Engineer: The target is cytochrome c6 PetJ from Acaryochloris: MLKLFRVSMALSRKAGLWVGLILMWLGVNLAPAWAASPGDGAVLFETYCAGCHPKGGNIIRRRKTLKLKSLQRDGYDTLAPVINLITQGQNNMPGFADQLNDTQIETVAQFVLEQASNNWK

The starting binder is a nanobody: DVQLVESGGGLVQPGGSLRLSCAASGFISSIAVMGWFRQAPGKEREFIGAIIVPPDKAFYAVSVKGRFTISRDNSKNTLYLQMNSLRPEDTAVYYCAAKDRRKIDNPNGPDYWGQGTLVTVSS

Folding the sequences together gives this model.
Amino acid sequence: MLKLFRVSMALSRKAGLWVGLILMWLGVNLAPAWAASPGDGAVLFETYCAGCHPKGGNIIRRRKTLKLKSLQRDGYDTLAPVINLITQGQNNMPGFADQLNDTQIETVAQFVLEQASNNWK
Amino acid sequence: DVQLVESGGGLVQPGGSLRLSCAASGFISSIAVMGWFRQAPGKEREFIGAIIVPPDKAFYAVSVKGRFTISRDNSKNTLYLQMNSLRPEDTAVYYCAAKDRRKIDNPNGPDYWGQGTLVTVSS
């Protein structure tokens, strides 16, 4: 038992190599905005949402926009309420649980909040 | 350029049914949403329902849910509004409207409107 922990101390030199590998792995993943992937938030938004919410607007209910102030007023300025809205729908907005899986819904919900914080630029 | 032409309006008795058509022509491959609005005399234009294209997902205003159905044919050139259990309150000019995918940076509403077709529900 205690002699296996001497191996752990010898692994401190290997831990430097593992930290380097982890940082290299994290560095590769630190550019997700450069890589196209299935479930890309912008692609999902363009496909399912942008017809009614162009540039974070609303062509049906002009005051119920995806602008940050509207989201904050209506309690949709955090991720969980937005996920729930996209999943179940509300009033004139349909739910998308029959079209999108949970990961895709979370991805597009994150995209909406990111765009709202950046004034849809 | 997209042109929308409604047809099928007319006089119908309460409890009756009517089917409206909206023929779309021009560069229709860029349409993101098609839908129906109505305007009764002295009232603001009211949203009825729409279909997202693709995936051809229809949705409705609460006031007409369960009574009205939106569909498209397989050619995707014609939008339909099937109206059942009609009431005097459904009397209005019905408009077809569409949003162009290429005009997504214009948040001001639909890009194309038809001329409207009058529906009168009266005994």

How does it sit on the target?

Analyst: All structures and outcomes here are computed, with each verdict resting on a prediction model's score for the interface and none on a measurement. Numbering runs sequentially along each chain, without an antibody scheme.

In the binder's CDR2, Ile52 rests on target Phe96, and Pro55 on target Tyr48 and Gln99. Binder Lys57 lies across target Pro94, Phe96 and Gln99, with a hydrogen bond to the Gly95 backbone and a salt bridge to Asp98. Framework Phe47 and Phe59 cover target Ile60 and Asn92, while CDR1 Val33 meets target Gly51 and Cys52. In CDR3, Lys99, Ile104 and Asp105 together contact target Ala50, Pro54, Lys55 and Ile59, and binder Arg101 pairs with target Glu46.

Engineer: The first step changes Pro110 to Phe in the binder's CDR3. What happens?

Analyst: It ranks about level with the start. Proline only grazes target Ile59, whereas phenylalanine lies against Ile59 and Ile60. An aromatic ring is a reasonable partner for those hydrophobic side chains, but the added contact brings no clear gain here, and the starting design stays.

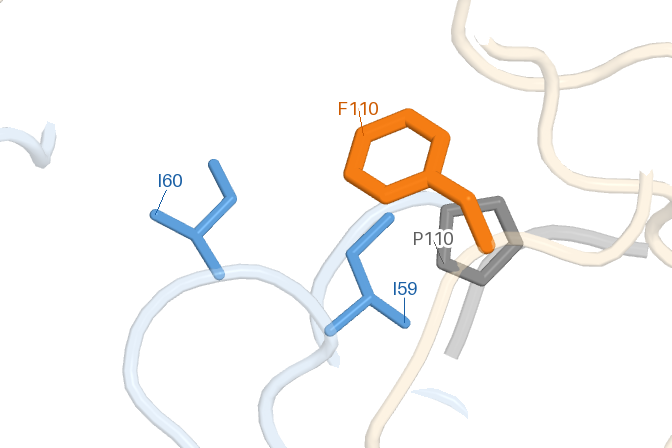
Pro110 to Phe, with the old side chain in gray, the new one in orange, and target Ile59 and Ile60 in blue. The close-ups each come from a single predicted structure, whose polar contacts are dashed; only those that persist from model to model count as bonds in the text.

Engineer: What about its neighbor, Gly109 to Ile?

Analyst: Predicted binding is essentially unchanged, so glycine stays. It brushes target Ile59, and isoleucine makes only glancing contact with Ile59 and Arg62. There seems to be room for a side chain, but little for this one to grip.

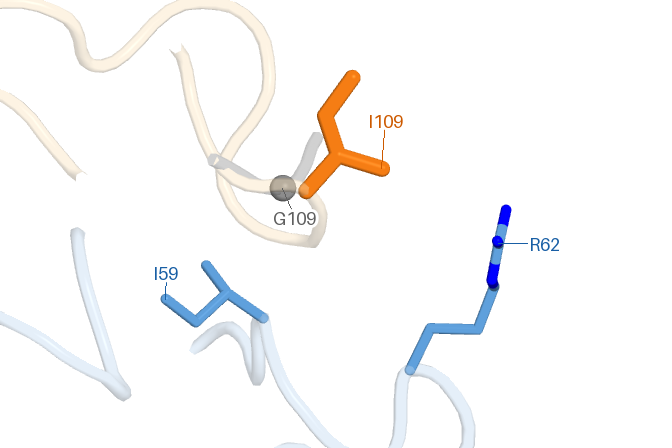
Gly109 to Ile, beside target Ile59 and Arg62.

Engineer: And Asn106 to Asp, in the same loop?

Analyst: That ranks lower than the start. Asparagine lightly touches target Pro54, while aspartate has no consistent partner on the target. So small a contact change explains little; the new charge may disturb the loop itself.

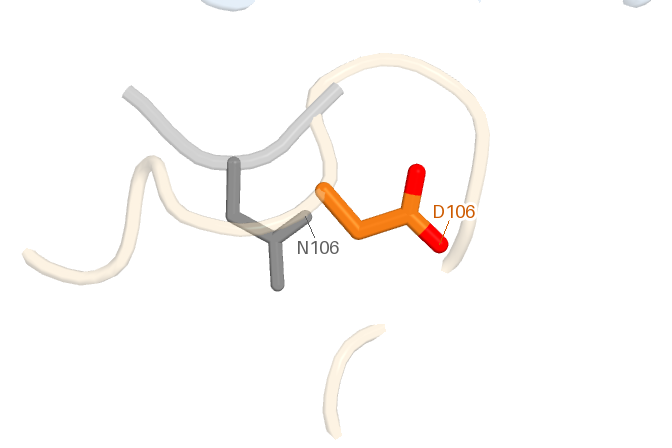
Asn106 to Asp, with no target residue near enough to be drawn.

Engineer: How does binder Pro107 to Trp fare?

Analyst: It scores far below the start. Proline skims the target loop at Pro54, Gly57, Asn58 and Ile59, and with tryptophan the binder cannot be placed reliably. The large ring may not fit so near that loop, or CDR3 may need proline's rigidity.

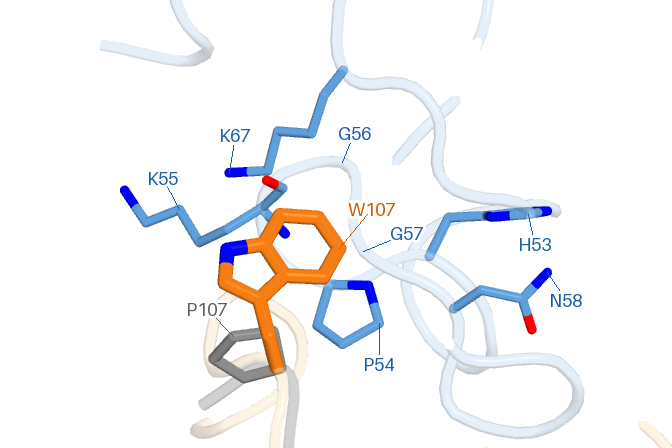
Pro107 to Trp, overlaid on the earlier pose, with target His53 through Asn58 and Lys67.

Engineer: What does Arg101 to Leu do, earlier in CDR3?

Analyst: The ranking hardly moves, and arginine is retained. Leucine gives up the salt bridge and backbone hydrogen bond to target Glu46 and settles against Ala50. Either those polar interactions contribute little, or the new contacts make up for them.

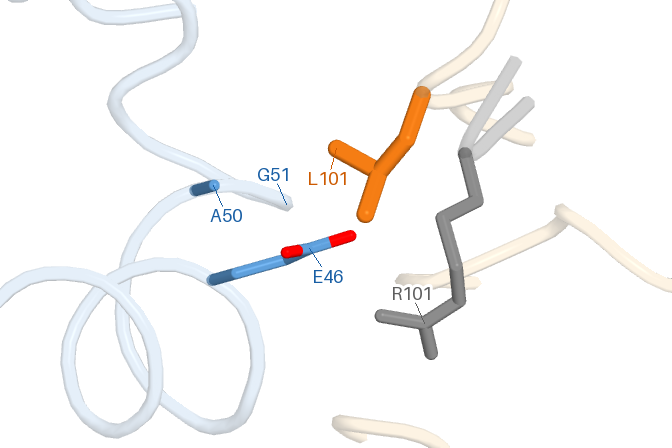
Arg101 to Leu, near target Glu46, Ala50 and Gly51.

Engineer: Next is binder Ile104 to Asp.

Analyst: Predicted binding is weaker than for the start. Isoleucine rests on target Ala50 and Pro54, both nonpolar, and the aspartate variant has no dependable pose. A carboxylate is probably a poor match for that surface, even with target Lys55 nearby.

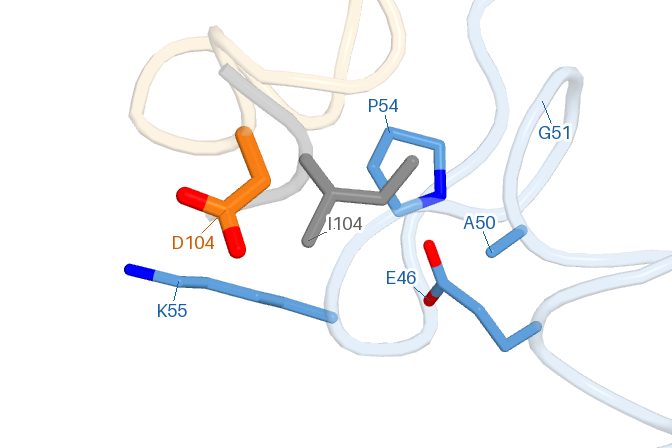
Ile104 to Asp, with target Glu46, Ala50, Gly51, Pro54 and Lys55.

Engineer: And the adjacent binder substitution, Asp105 to Glu?

Analyst: It is far inferior by the score. Aspartate sits against target Lys55, but with glutamate the binder's placement becomes uncertain. The charge is the same and the side chain is just one methylene longer, so local geometry may matter. The contacts don't explain the size of the loss.

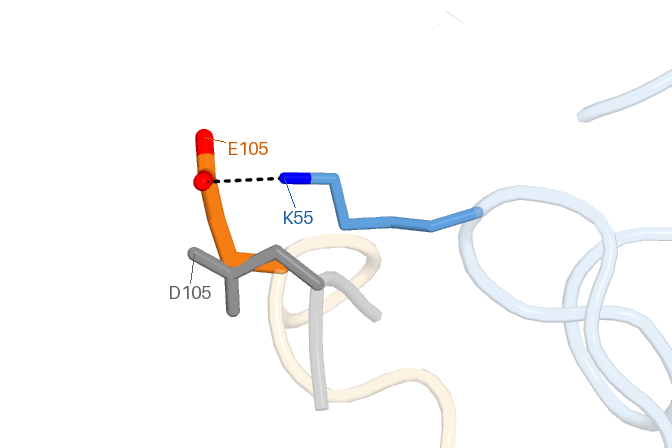
Asp105 to Glu, beside target Lys55.

Engineer: Over in CDR1, what comes of Val33 to Asp?

Analyst: It ranks far lower than the start. Valine fits against Gly51 and Cys52 in a target helix, and no trustworthy arrangement emerges with aspartate. A likely reason is the cost of stripping water from a charge where a small hydrophobic group used to sit.

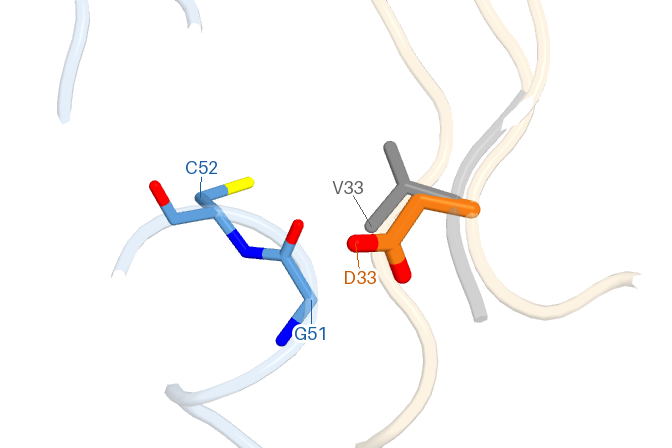
Val33 to Asp, superimposed on the earlier pose, with target Gly51 and Cys52.

Engineer: Back in CDR3, what about Pro107 to Met?

Analyst: Predicted binding is much weaker. As with tryptophan, proline's light contacts along the target loop give way to an unreliable pose. A flexible chain and a bulky ring both fare badly, which suggests that proline's compactness or its constrained backbone matters here.

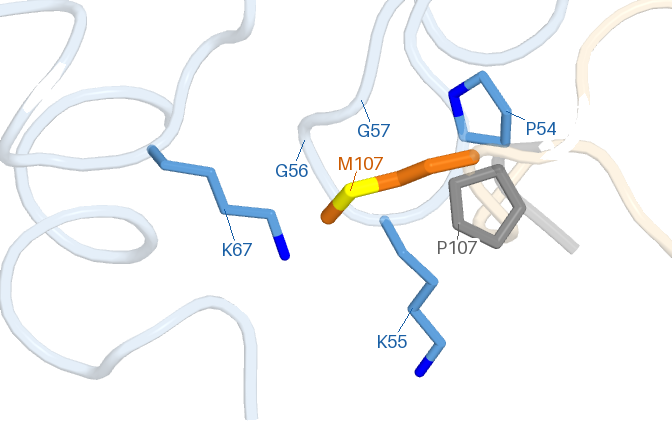
Pro107 to Met, placed on the earlier pose, with target Pro54 through Gly57 and Lys67.

Engineer: How does binder Pro110 to Val compare?

Analyst: It scores below the start, which is still the best design so far. Valine, like proline, only brushes target Ile59. Binder Pro107 and Asn108 gain hydrogen bonds to the backbone of target Asn58, so the contacts don't account for the drop.

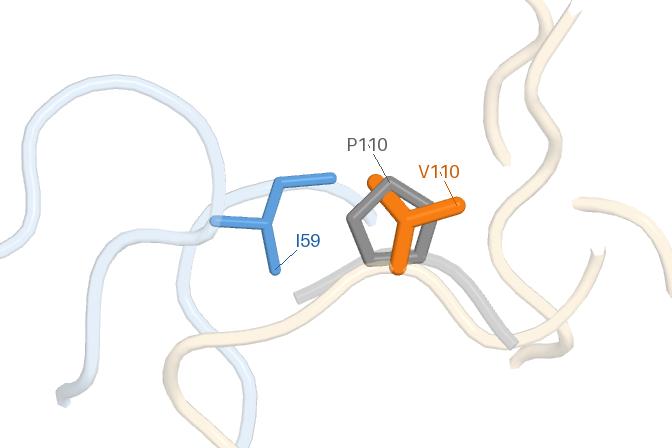
Pro110 to Val, next to target Ile59.

Engineer: The next step takes binder Asn108 to Tyr.

Analyst: That ranks higher and becomes the best design so far. Asparagine has no stable contact with the target, whereas tyrosine lies against target Arg62. Aromatic rings pair well with arginine's flat, charged end, which may be the benefit. Binder Ile104 also picks up target Lys55, and binder Pro107 forms a backbone hydrogen bond with target Asn58. Both of those also appear in variants that gain nothing, so the ring is the likelier cause.

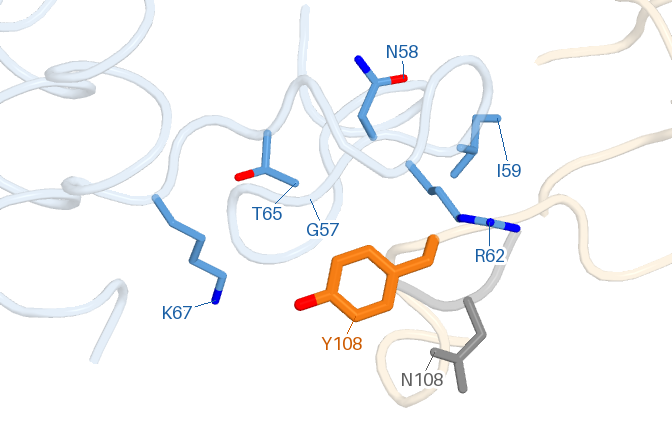
Asn108 to Tyr, among target Gly57, Asn58, Ile59, Arg62, Thr65 and Lys67.

Engineer: With Tyr108 carried forward, what does Pro55 to Leu do in CDR2?

Analyst: It scores far above the Tyr108 design and is kept. Proline contacts target Tyr48 and Gln99, while leucine rests on Tyr48 alone. Elsewhere, binder Val33 gains target Ile59, and binder Tyr108 gains target Gly57. Leucine may offer the Tyr48 ring a better hydrophobic fit, and replacing proline may let the binder settle a little differently.

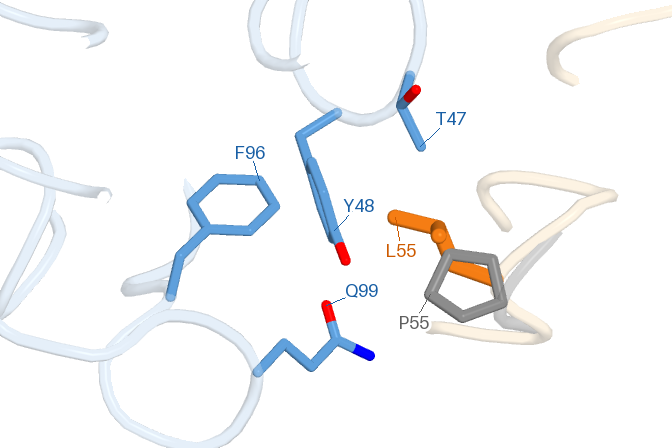
Pro55 to Leu, with target Thr47, Tyr48, Phe96 and Gln99.

Engineer: On the binder with Leu55 and Tyr108, what about Lys57 to Ser?

Analyst: Predicted binding is far weaker. Lysine's long chain spans target Pro94, Phe96 and Gln99, and it bonds to the Gly95 backbone and pairs with Asp98. Serine keeps just a faint touch on Gln99, and binder Val33 loses target Ile59. Serine apparently lacks the reach and charge this spot calls for.

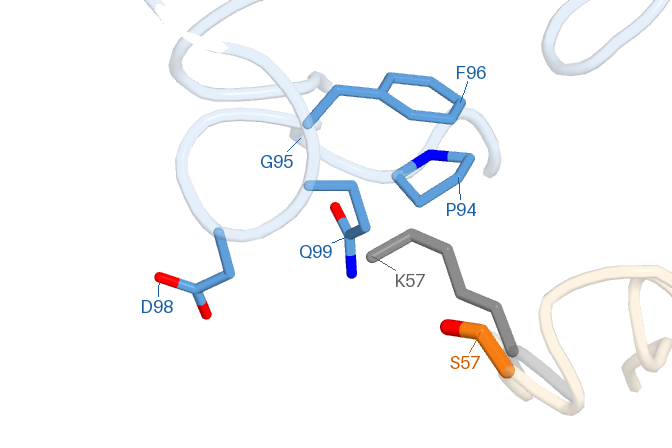
Lys57 to Ser, facing target Pro94, Gly95, Phe96, Asp98 and Gln99.

Engineer: What if binder Tyr108 goes back to Asn while Leu55 stays?

Analyst: It ranks lower than the best design so far. Tyrosine is seated against target Gly57, Arg62 and Thr65, whereas asparagine merely skims Asn58, Ile59 and Arg62. The reversal indicates that tyrosine still contributes with Leu55 present.

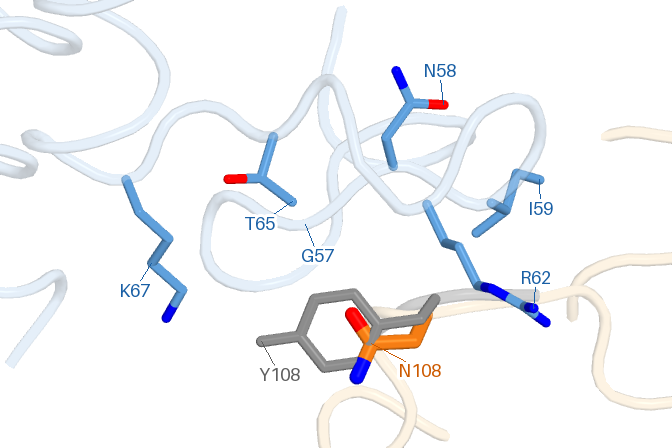
Tyr108 to Asn, with target Gly57, Asn58, Ile59, Arg62, Thr65 and Lys67.

Engineer: And Tyr108 to Thr?

Analyst: That is also inferior by the score, so tyrosine stays. Threonine trades the ring's packing for the same faint contacts asparagine makes, and binder Val33 comes away from target Ile59. Neither small polar residue seems able to cover this target loop as the ring does.

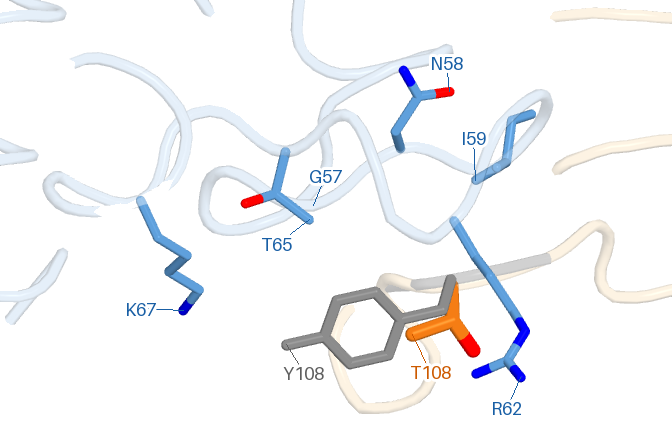
Tyr108 to Thr, near target Gly57, Asn58, Ile59, Arg62, Thr65 and Lys67.

Engineer: In CDR2, how does Lys57 to His turn out?

Analyst: It falls far below the best design so far. Histidine still meets target Pro94 and Gln99, but the Phe96 contact, the Gly95 hydrogen bond and the Asp98 salt bridge disappear. Binder Val33 and Tyr108 also lose target Ile59 and Gly57, respectively. Histidine is shorter than lysine and mostly neutral, so, like serine, it points to a need for length and positive charge, though these steps don't separate the two.

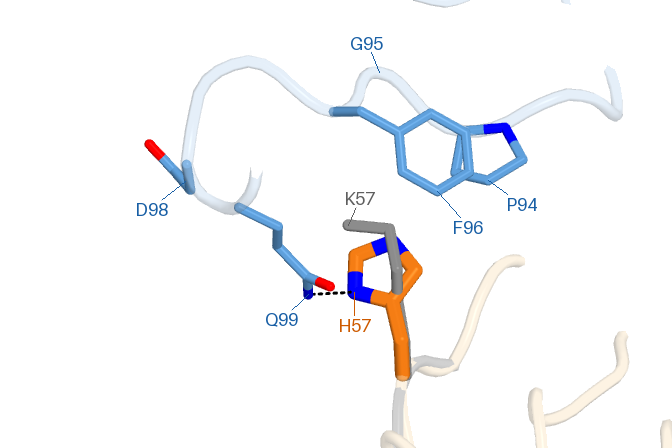
Lys57 to His, beside target Pro94, Gly95, Phe96, Asp98 and Gln99.

Engineer: What about binder Leu55 to Asn?

Analyst: It ranks much lower, and leucine remains. The firm contact with target Tyr48 fades to a light touch on Tyr48 and Gln99, and binder Val33 again loses target Ile59. Asparagine is roughly leucine's shape but polar, which supports the idea that hydrophobic packing matters here and that removing proline is not enough.

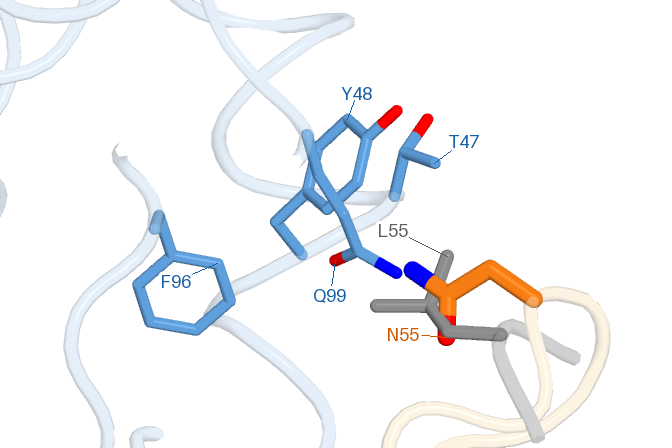
Leu55 to Asn, near target Thr47, Tyr48, Phe96 and Gln99.

Engineer: And Pro110 to Phe, this time on the binder carrying Leu55 and Tyr108?

Analyst: Predicted binding is stronger, making this the best design so far. Proline's slight contact with target Ile59 becomes ring packing against Ile59 and Ile60. Phenylalanine meets those same residues in the first step with no clear benefit, so the contacts alone don't explain the difference. Perhaps Leu55, Tyr108 or both position the binder so that this packing counts for more.

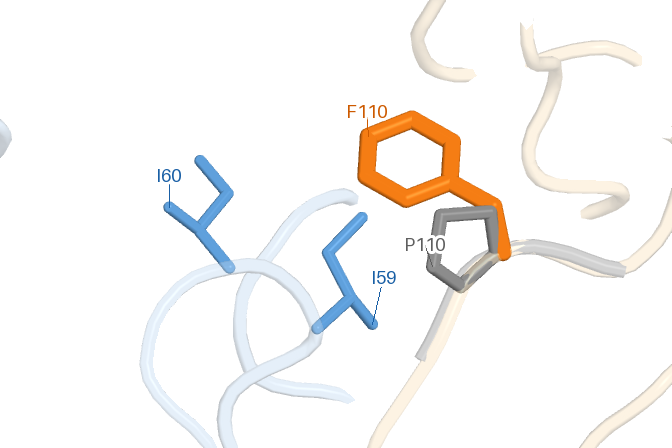
Pro110 to Phe, alongside target Ile59 and Ile60.

Engineer: Which design is best overall?

Analyst: The one combining Pro55 to Leu, Asn108 to Tyr and Pro110 to Phe. It ranks far higher than the start, and its interface is predicted with confidence.

Its sequence is: DVQLVESGGGLVQPGGSLRLSCAASGFISSIAVMGWFRQAPGKEREFIGAIIVPLDKAFYAVSVKGRFTISRDNSKNTLYLQMNSLRPEDTAVYYCAAKDRRKIDNPYGFDYWGQGTLVTVSS

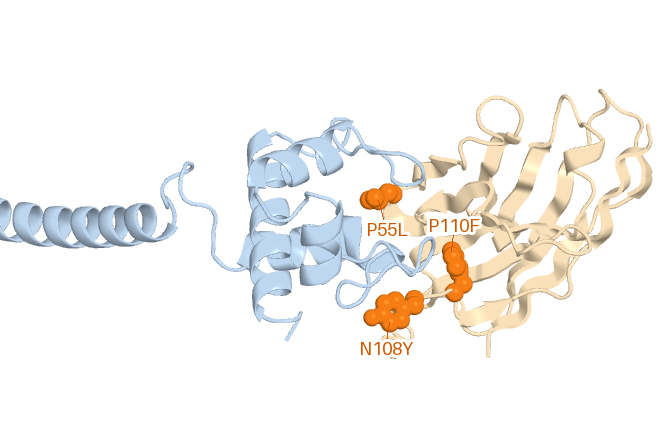
The whole final complex, with the target in pale blue, the binder in pale orange, and the side chains that differ from the start as orange spheres.

Engineer: So what does this target want from a binder?

Analyst: In CDR2, the predictions favor a hydrophobic leucine at 55 against target Tyr48, and a long, positive lysine at 57 that crosses target Pro94 and Phe96 and pairs with Asp98. In CDR3, they favor a compact proline at 107 beside the target Asn58 backbone and a tyrosine ring at 108 against target Gly57, Arg62 and Thr65. With Leu55 and Tyr108 present, they also favor phenylalanine at 110 on target Ile59 and Ile60. Binder Val33 and Ile104 appear to suit their nonpolar roles, though each is compared only with aspartate. Binder Phe47, Ile52, Phe59 and Lys99 remain in the interface, but no step probes them.

The predictions argue against aspartate at binder positions 33, 104 and 106, glutamate at 105, large side chains at 107 and valine at 110. They also disfavor small polar residues at 55 and 108, and shorter, uncharged replacements for Lys57.